Sequence changes in a minibinder against the 18 kDa Sin3-associated polypeptide

The target is the 18 kDa Sin3-associated polypeptide from Euphyllophyta.

Target sequence: MSDGGKRQGGRALPPPPRGPPPPPPSRPRLEPVDREKTCPLLLRVFTKIGGHHSMEDFAVRGKEPKDEVQIYTWKDATLRELTDLVKEVAPAARRRNAKLSFAFVFPDKNGRFKVQEVGKTLSYGNGRLDDGKALAELGFEIGDYLDVAIV

Starting binder sequence: QKSIHEELIELWEKAPELFEENPELKEKRRKLIRKFEDLMALREMNRAMAKLEGRDPVPSPELKEFEKEFKEDYEEFYKELKEQYEKYEKQ

This is the structural model for those sequences.
């Protein structure tokens, strides 16, 4: 098993992928963050109605989509917590039937950015789908952006 | 190229001994983390109040100002940590 890293590309890995079907939840969750010694993260979050941004939208540094939101959070933040933060800034995410799809945006070995889906939540579905999965558990790495499709 | 925030996290997590050898820096870290915890509590309160009042959970002006202050303190801490790390590496 040579999947000691978390994903392919310009970072140490194996993964299997973080590919499209995440495995069923592993569960045990990560240890709680030692907050006296852990730096808060700054997430650059991009939202889009109807689907994720494309790799082309991120191809040139400095020319990312303009409607980003910057959110400070812990690396053990769950997708439910992130959903609540997105609902603070994106009215489309407040619709009762809204679904949110989360993807990490990161460069591969060749420097091309990829958009890789990692989980889904419902706007009003506490405890369902991937609500309980944390960024670190899903393979978030420092420097990743978060792309959120609102459907 | 790494952002200030990426570099800060790397320095913070890769040189824990620097904080043990520099109590002033360790105290600044503690204050920054406390301020972040206060920011999260204020954010939670903002969402709870919006829910009780039946309004959208738009950040209050107070929350926005507190987050701005936190961002400034975060970036200033980065400058301090980077300076101390560079001195540490010269030894």
């Amino acid at each position: 098993m040579s999947d000691g890293g978390k994903r392919q590309g310009g970072r140490a890995l194996p993964p299997p992928p973080r590919g499209p079907p995440p495995p069923p939840p592993s569960r045990p969750r990560l240890e709680p963050v030692d907050r006296e010694k852990t730096c808060p993260l700054l997430l650059r979050v991009f939202t889009k109605i109807g689907g994720h941004h494309s790799m082309e939208d991120f191809a040139v540094r400095g020319k990312e989509p303009k409607d980003e939101v910057q959110i400070y959070t812990w690396k053990d933040a769950t997708l439910r917590e992130l959903t609540d933060l997105v609902k603070e800034v994106a009215p489309a995410a407040r619709r009762r039937n809204a679904k949110l799809s989360f993807a990490f945006v990161f460069p591969d070995k060749n420097g091309r950015f990829k958009v890789q889906e990692v989980g889904k939540t419902l706007s009003y579905g506490n405890g369902r789908l991937d609500d309980g999965k944390a960024l670190a558990e899903l393979g978030f790495e420092i420097g990743d952006y978060l792309d959120v499709a609102i459907v | 190229q790494k952002s200030i925030h990426e570099e800060l996290i790397e320095l913070w997590e890769k040189a824990p001994e620097l904080f043990e050898e520099n109590p002033e820096l360790k105290e600044k870290r503690r204050k920054l983390i406390r301020k972040f915890e206060d920011l999260m509590a204020l954010r939670e309160m903002n969402r709870a109040m919006a829910k009780l009042e039946g309004r959208d959970p738009v950040p209050s002006p107070e929350l926005k100002e507190f987050e701005k202050e936190f961002k400034e303190d975060y970036e200033e801490f980065y400058k301090e940590l980077k300076e101390q790390y560079e001195k540490y590496e010269k030894q």

All structures and outcomes described here are computed by a structure prediction model, and none has been tested by experiment.

1. The starting design is the first parent. Two changes on the binder's helix 3, Ile33Val and Phe36Leu, give a variant that ranks better, and both are carried forward. In the parent, Ile33 rests against the target's Arg35 and Glu36, and Phe36 against its Pro40, Tyr72, Thr73 and Trp74. Val33 keeps Arg35 but trades Glu36 for Trp74, while Leu36 keeps all its partners except Thr73. The binder's Trp12 also gains contact with Pro40. Smaller hydrophobic side chains probably still suit this largely nonpolar surface, though the two changes cannot be separated.

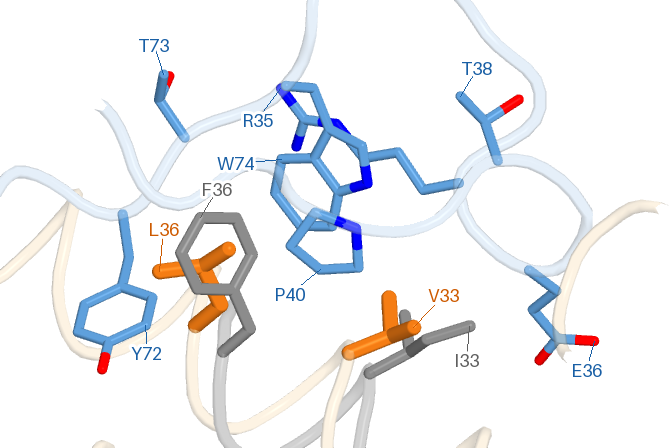
Close-up of Phe36Leu and Ile33Val near the target's Arg35, Glu36, Thr38, Pro40, Tyr72, Thr73 and Trp74, with old side chains gray, new ones orange and target residues blue. In every panel, a dashed line is a polar contact in that particular model; a bond that most other predictions lack is treated as absent in the text.

2. The next variant combines Arg43Met on helix 3 with Lys71His on helix 4. It ranks worse than the parent, so neither change is kept. Arg43 lies against the target's Leu85, whereas Met43 only grazes Leu85 and Glu88. His71 holds the contact Lys71 had with the target's Tyr72 and adds a hydrogen bond to it. The likelier weakness is therefore at position 43, where methionine has no charge to offer the acidic Glu88.

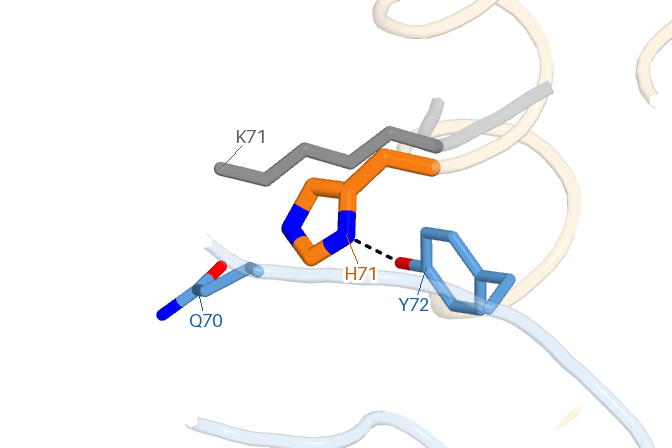
Close-up of Lys71His beside the target's Gln70 and Tyr72.

3. Four changes come together here: Leu8Glu on helix 1, Arg43Phe on helix 3, and Phe70Tyr and Tyr74Ser on helix 4. Computed binding goes down sharply. In the parent, Leu8 touches the target's Cys39, Arg43 touches Leu85, Phe70 covers Tyr72, and Tyr74 lies against Pro40 and Tyr72 while hydrogen-bonding to the backbone of Pro40. The model no longer places the variant with confidence, so its new contacts cannot be read. Losing hydrophobic surface at positions 8 and 74 may contribute, but no single change can be blamed.

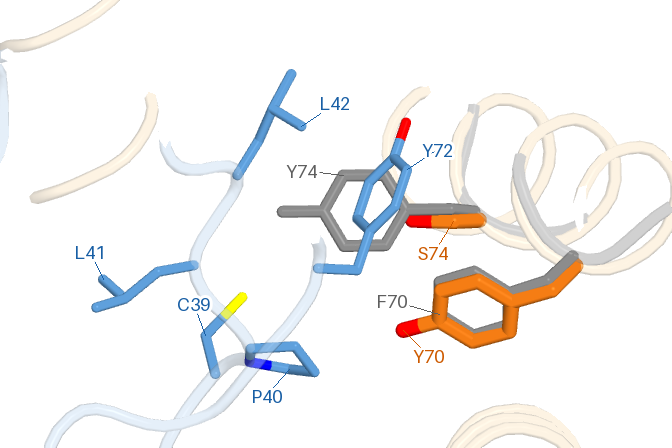
Close-up of Tyr74Ser and Phe70Tyr, the variant laid onto the earlier design's pose, with the target's Cys39, Pro40, Leu41, Leu42 and Tyr72.

4. Arg43Lys on helix 3 and Lys71Val on helix 4 are predicted to be harmless together: the variant ranks level with the parent, which stays in place. Lys43 still reaches the target's Leu85 and now forms a salt bridge with Glu88. Val71 keeps the contact with Tyr72, while Gln1 loses its backbone hydrogen bond to the target's Arg61. Lysine preserves the positive charge of arginine, which plausibly explains why this swap is tolerated.

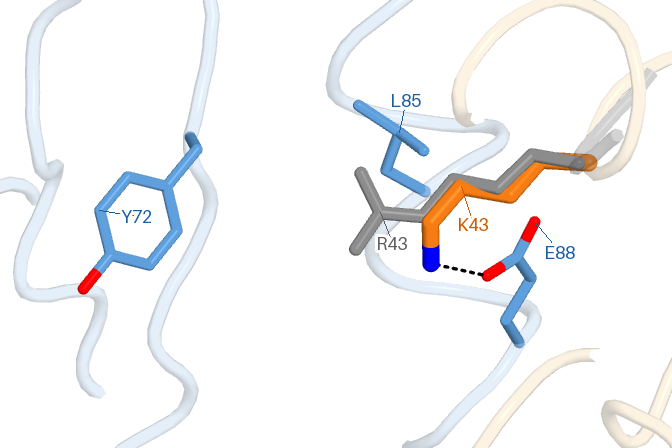
Close-up of Arg43Lys near the target's Tyr72, Leu85 and Glu88.

5. This variant carries Leu36Arg on helix 3 and Phe70Tyr on helix 4, and is expected to be a much weaker binder than the parent. Leu36 sits against the target's Pro40, Tyr72 and Trp74, and Phe70 against Tyr72. With both changed, the model gives no trustworthy placement. A charged arginine is probably a poor substitute for leucine on this mostly hydrophobic patch, although the tyrosine may share the blame.

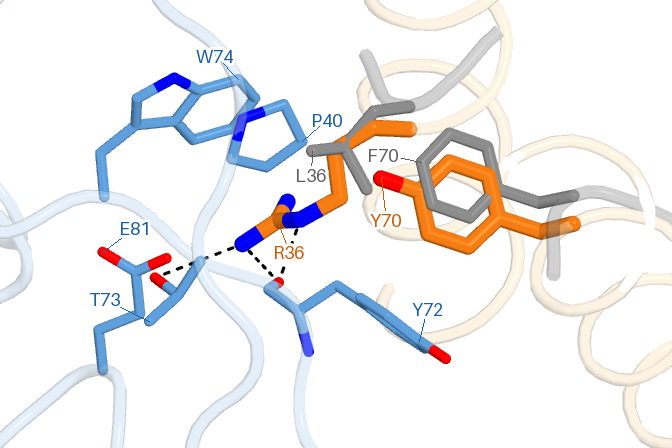
Close-up of Leu36Arg and Phe70Tyr with the target's Pro40, Tyr72, Thr73, Trp74 and Glu81.

6. Arg29Gln on helix 3 and Tyr74His on helix 4 are, as a pair, predicted to be very harmful. In the parent, Arg29 rests on the target's Glu36 and hydrogen-bonds to its backbone, while Tyr74 contacts Pro40 and Tyr72 and hydrogen-bonds to the backbone of Pro40. The variant's pose is too uncertain to show what replaces these contacts. Glutamine lacks the positive charge that suits Glu36, which may explain part of the drop.

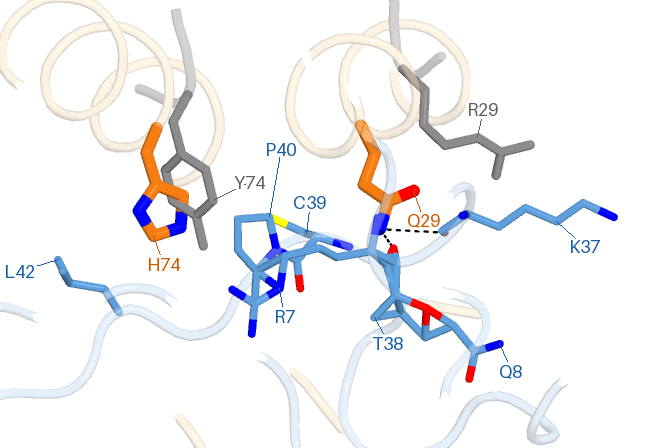
Close-up of Tyr74His and Arg29Gln with the target's Arg7, Gln8, Lys37, Thr38, Cys39, Pro40 and Leu42.

7. The changes are Glu13Ile on helix 1, Pro57Asp and Pro59His in the loop before helix 4, and Phe70Ala on helix 4. The predicted effect is strongly negative. Glu13 touches the target's Thr38 and hydrogen-bonds to the backbone of Cys39; Pro57 skims Lys87, Glu88 and Arg94; Pro59 rests on Glu88; Phe70 covers Tyr72. Once again the model cannot settle on a pose. Alanine is too small to replace the phenylalanine's aromatic surface, but the other three changes could matter as much.

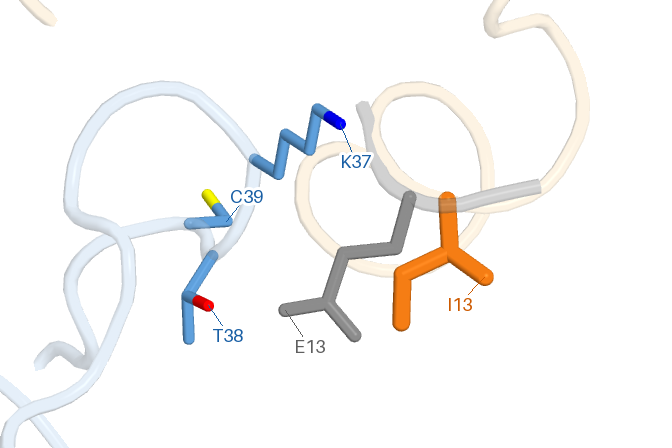
Close-up of Glu13Ile, the variant laid onto the earlier design's pose, with the target's Lys37, Thr38 and Cys39.

8. Ile9Thr on helix 1 and Leu36Trp on helix 3 make a variant that ranks better than the parent, and both changes are carried forward. Ile9 lies against the target's Cys39 and Ile142; Thr9 instead hydrogen-bonds to the backbone of Ile142. Trp36 keeps the contacts with Pro40, Tyr72 and Trp74 and adds a hydrogen bond to the backbone of Tyr72. The binder also shifts, taking His5 from the target's Leu42 to Pro107 and Phe113. Tryptophan can offer both aromatic surface and a polar group, a likely advantage here.

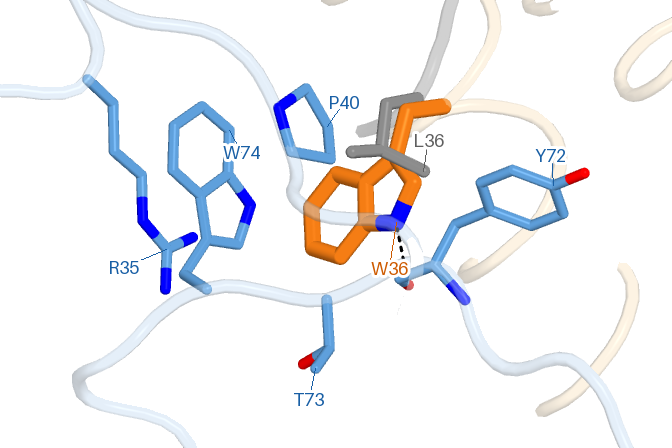
Close-up of Leu36Trp with the target's Arg35, Pro40, Tyr72, Thr73 and Trp74.

9. Val33Met on helix 3 and Leu63Tyr on helix 4 produce a variant that ranks far worse, and the parent is retained. Val33 contacts the target's Cys39 and Trp74, but Met33 touches Pro40 instead. Leu63 merely brushes Glu88, and Tyr63 has no lasting contact. The pose moves, costing His5 its contact with Phe113 and Arg29 its contact with Thr38. The longer methionine may fit less well than valine, though the shift obscures the cause.

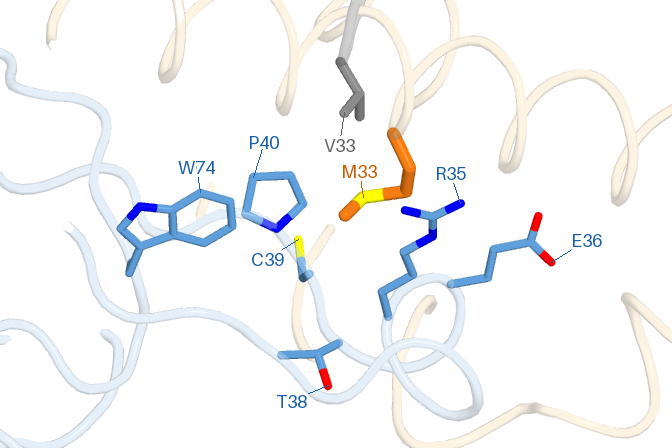
Close-up of Val33Met with the target's Arg35, Glu36, Thr38, Cys39, Pro40 and Trp74.

10. One change falls on helix 1, His5Ser, and three on helix 3, Trp36Leu, Glu37Asp and Met40Ile. Computed binding goes up, and this variant becomes the parent. His5 reaches the target's Pro107, Phe113, Gly143 and Asp144; Ser5 hydrogen-bonds to the backbone of Leu42. Leu36 keeps Pro40, Tyr72 and Trp74 and adds Thr73, but loses tryptophan's hydrogen bond. Glu37 has no steady partner, whereas Asp37 forms a salt bridge with the target's Arg35 and a hydrogen bond to Trp74. Met40 grazes Tyr72, while Ile40 settles against Trp74. The new polar and hydrophobic contacts on helix 3 probably help, but the pose shifts and no change can be credited alone.

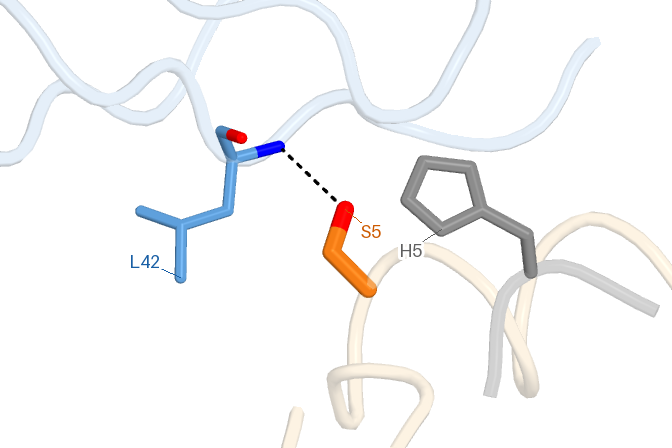
Close-up of His5Ser, the old binder laid onto the new pose, with the target's Leu42.

11. Thr9Gln on helix 1 joins Arg29Ile, Ile40Glu and Arg43Lys on helix 3. This variant is expected to be a far weaker binder. Gln9 touches the target's Leu41 and Ile142 rather than Cys39 and Ile142. Ile29 gives up Arg29's salt bridge with Glu36 for contacts with Lys37 and Thr38. Glu40 abandons Trp74 and lies near the target's like-charged Glu88, while Lys43 loses Arg43's contacts with Tyr72 and Leu85. Repulsion at Glu88 is a plausible contributor among several.

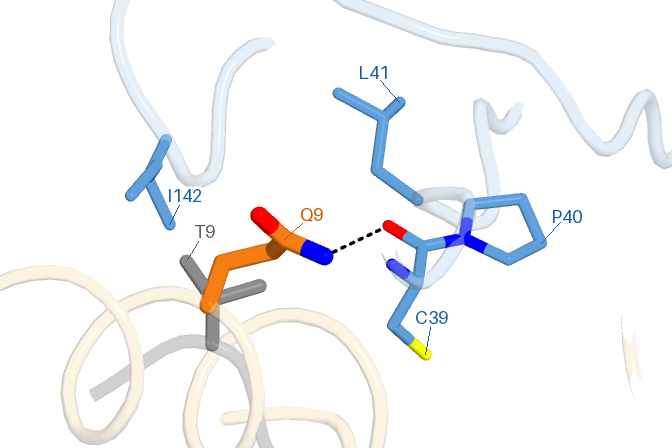
Close-up of Thr9Gln with the target's Cys39, Pro40, Leu41 and Ile142.

12. With Val33Pro on helix 3 and Glu67Asp on helix 4, the predicted effect is close to neutral, and the parent remains. Val33 rests on the target's Arg35 and Trp74; Pro33 keeps Trp74 and takes up Glu36. Position 67 only skims the target either way. Arg29 loses its salt bridge with Glu36, yet Leu32 and Phe70 gain contact with Pro40, which may offset the loss.

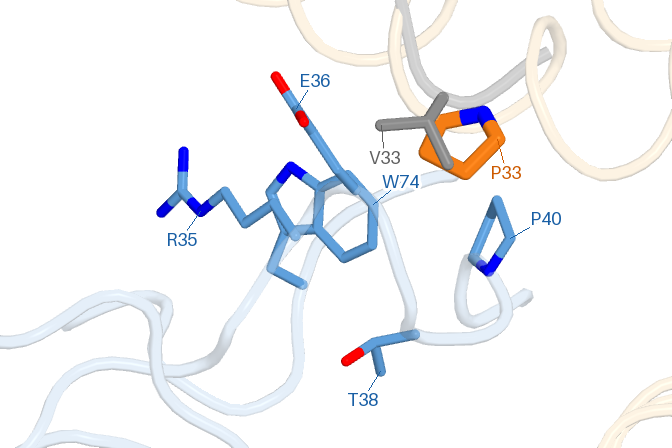
Close-up of Val33Pro with the target's Arg35, Glu36, Thr38, Pro40 and Trp74.

13. Arg43Ala on helix 3 and Pro57Lys in the loop are together predicted to be severely harmful. Arg43 hydrogen-bonds to the backbone of the target's Tyr72 and lies against Leu85; Ala43 barely meets Glu88. Pro57 rests on Glu88, but Lys57 ends up near the target's Lys87, and Asp56 loses contact with Arg94. Alanine's small size and the like charges at Lys87 both offer reasons, and the variant cannot separate them.

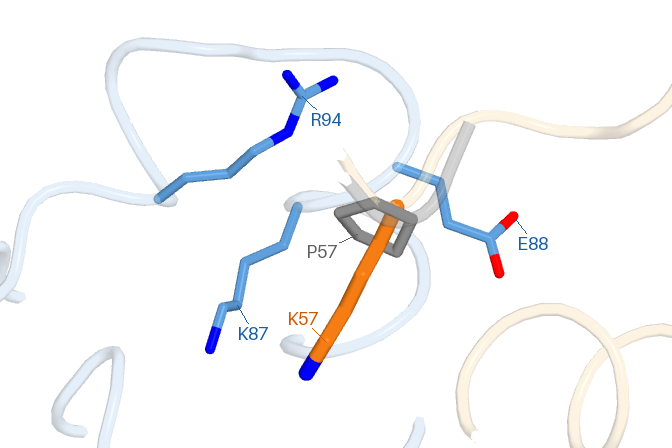
Close-up of Pro57Lys with the target's Lys87, Glu88 and Arg94.

14. The changes Glu13Arg on helix 1, Arg30Phe on helix 3, and Asp56Asn and Pro57Ile in the loop yield a variant that ranks far below the parent. Arg13 finds no steady partner. Phe30 loses the salt bridge Arg30 makes with the target's Glu36, and Asn56 still touches Arg94 but no longer pairs with its charge. Ile57 keeps Glu88 and adds a backbone hydrogen bond to Arg94. The lost charge pairing is a likely part of the cost.

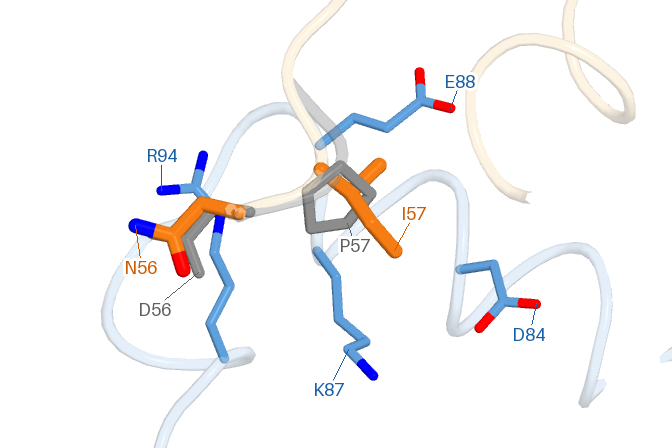
Close-up of Pro57Ile and Asp56Asn, the old binder laid onto the new pose, with the target's Asp84, Lys87, Glu88 and Arg94.

15. Glu67Ile and Phe70Leu, both on helix 4, give a variant that ranks worse than the parent. Glu67 only brushes the target's Gln70 and Tyr72, and Ile67 has no steady contact. Leu70 still lies against Tyr72, but without phenylalanine's aromatic ring, which may matter beside a tyrosine. New contacts from Gln1 to Arg61 and from Tyr74 to Leu42 do not compensate in the prediction.

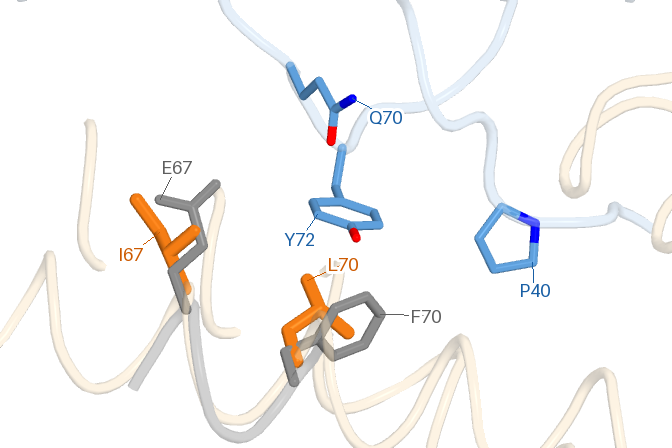
Close-up of Phe70Leu and Glu67Ile with the target's Pro40, Gln70 and Tyr72.

16. Two helix 3 changes, Arg29Phe and Leu39Lys, send computed binding down by a large margin. Phe29 touches more of the target than Arg29 does, reaching Glu36, Lys37, Thr38 and Cys39, but it loses the salt bridge and the hydrogen bond to Glu36. Leu39 grazes Tyr72, and Lys39 has no lasting contact. Added surface apparently does not replace a charge matched to Glu36, although Leu39Lys may also contribute.

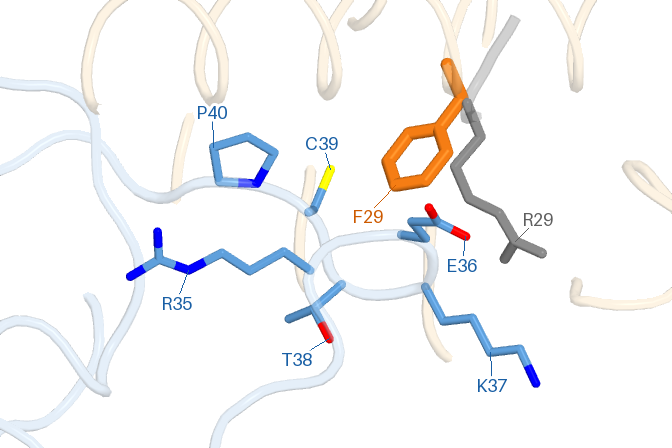
Close-up of Arg29Phe with the target's Arg35, Glu36, Lys37, Thr38, Cys39 and Pro40.

17. Arg30Tyr and Asp37Gln, again on helix 3, leave the variant about level with the parent, which is kept. Tyr30 loses Arg30's salt bridge with the target's Glu36. Gln37 lies against Trp74 but gives up Asp37's salt bridge with Arg35. Arg29 also loses its salt bridge with Glu36, while Val33 gains contact with that residue. The contacts do not clearly explain why these losses cost so little.

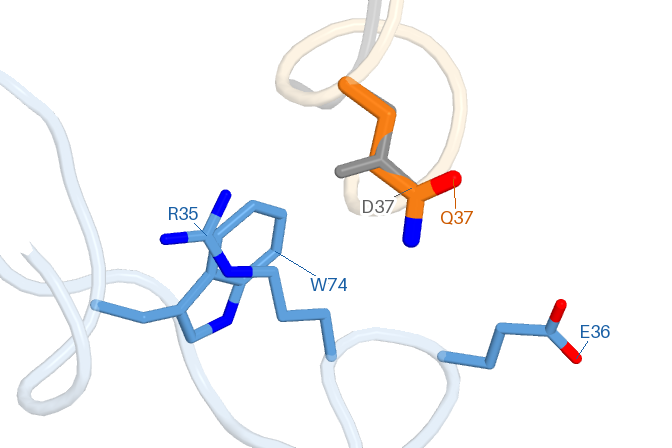
Close-up of Asp37Gln with the target's Arg35, Glu36 and Trp74.

18. Leu8Phe on helix 1 and Arg29Val on helix 3 are predicted to be highly damaging in combination. Leu8 rests on the target's Cys39, and Arg29 binds Glu36 through a salt bridge and a hydrogen bond to its backbone. The model finds no reliable pose for the variant. Valine cannot supply the charge of arginine, and the bulkier phenylalanine may crowd the site near Cys39.

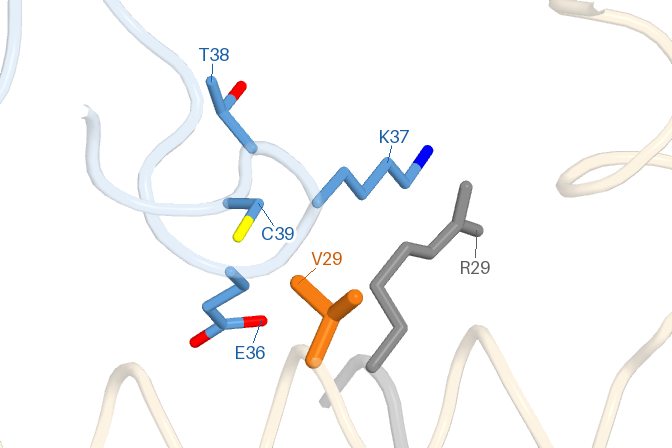
Close-up of Arg29Val with the target's Glu36, Lys37, Thr38 and Cys39.

The best design overall is the variant of paragraph 10. It differs from the starting design by His5Ser, Ile9Thr, Ile33Val, Phe36Leu, Glu37Asp and Met40Ile, is predicted to be far better, and has a confidently modelled interface.

Final binder sequence: QKSISEELTELWEKAPELFEENPELKEKRRKLVRKLDDLIALREMNRAMAKLEGRDPVPSPELKEFEKEFKEDYEEFYKELKEQYEKYEKQ

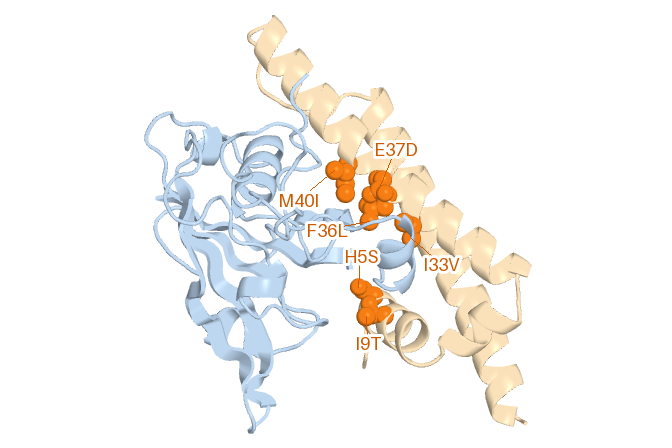
The whole final complex, with the target pale blue, the binder pale orange and the side chains that differ from the start shown as orange spheres.

What this target wants from a binder, as far as the predictions go, is a hydrophobic centre framed by matched charges. Position 36 carries much of that centre, against the target's Pro40, Tyr72 and Trp74: leucine and tryptophan both appear in improved designs, whereas arginine appears in a very poor one. Position 33 accepts valine or proline, with methionine doubtful. Position 70 favors phenylalanine over every replacement tried, and Tyr74 and Leu8 are also best kept, though their changes always came in company.

Around this centre, the predictions favor arginine at position 29, facing the target's Glu36. Every replacement there accompanies a large loss, yet two variants that keep Arg29 lose its salt bridge without ranking worse, so that bridge alone is not decisive. Position 43 favors arginine; lysine is harmless in one combination but part of a poor one in another. Asp56 suits the target's Arg94, while Asp37 is helpful company rather than a proven need. Threonine at position 9 and isoleucine at position 40 belong to improved designs, but neither is tested alone.

The things to avoid are charge within the hydrophobic centre, like charges near Glu88 or Lys87, and changes to Pro57, which accompany large losses each time. Extra contact is no guarantee of a better prediction.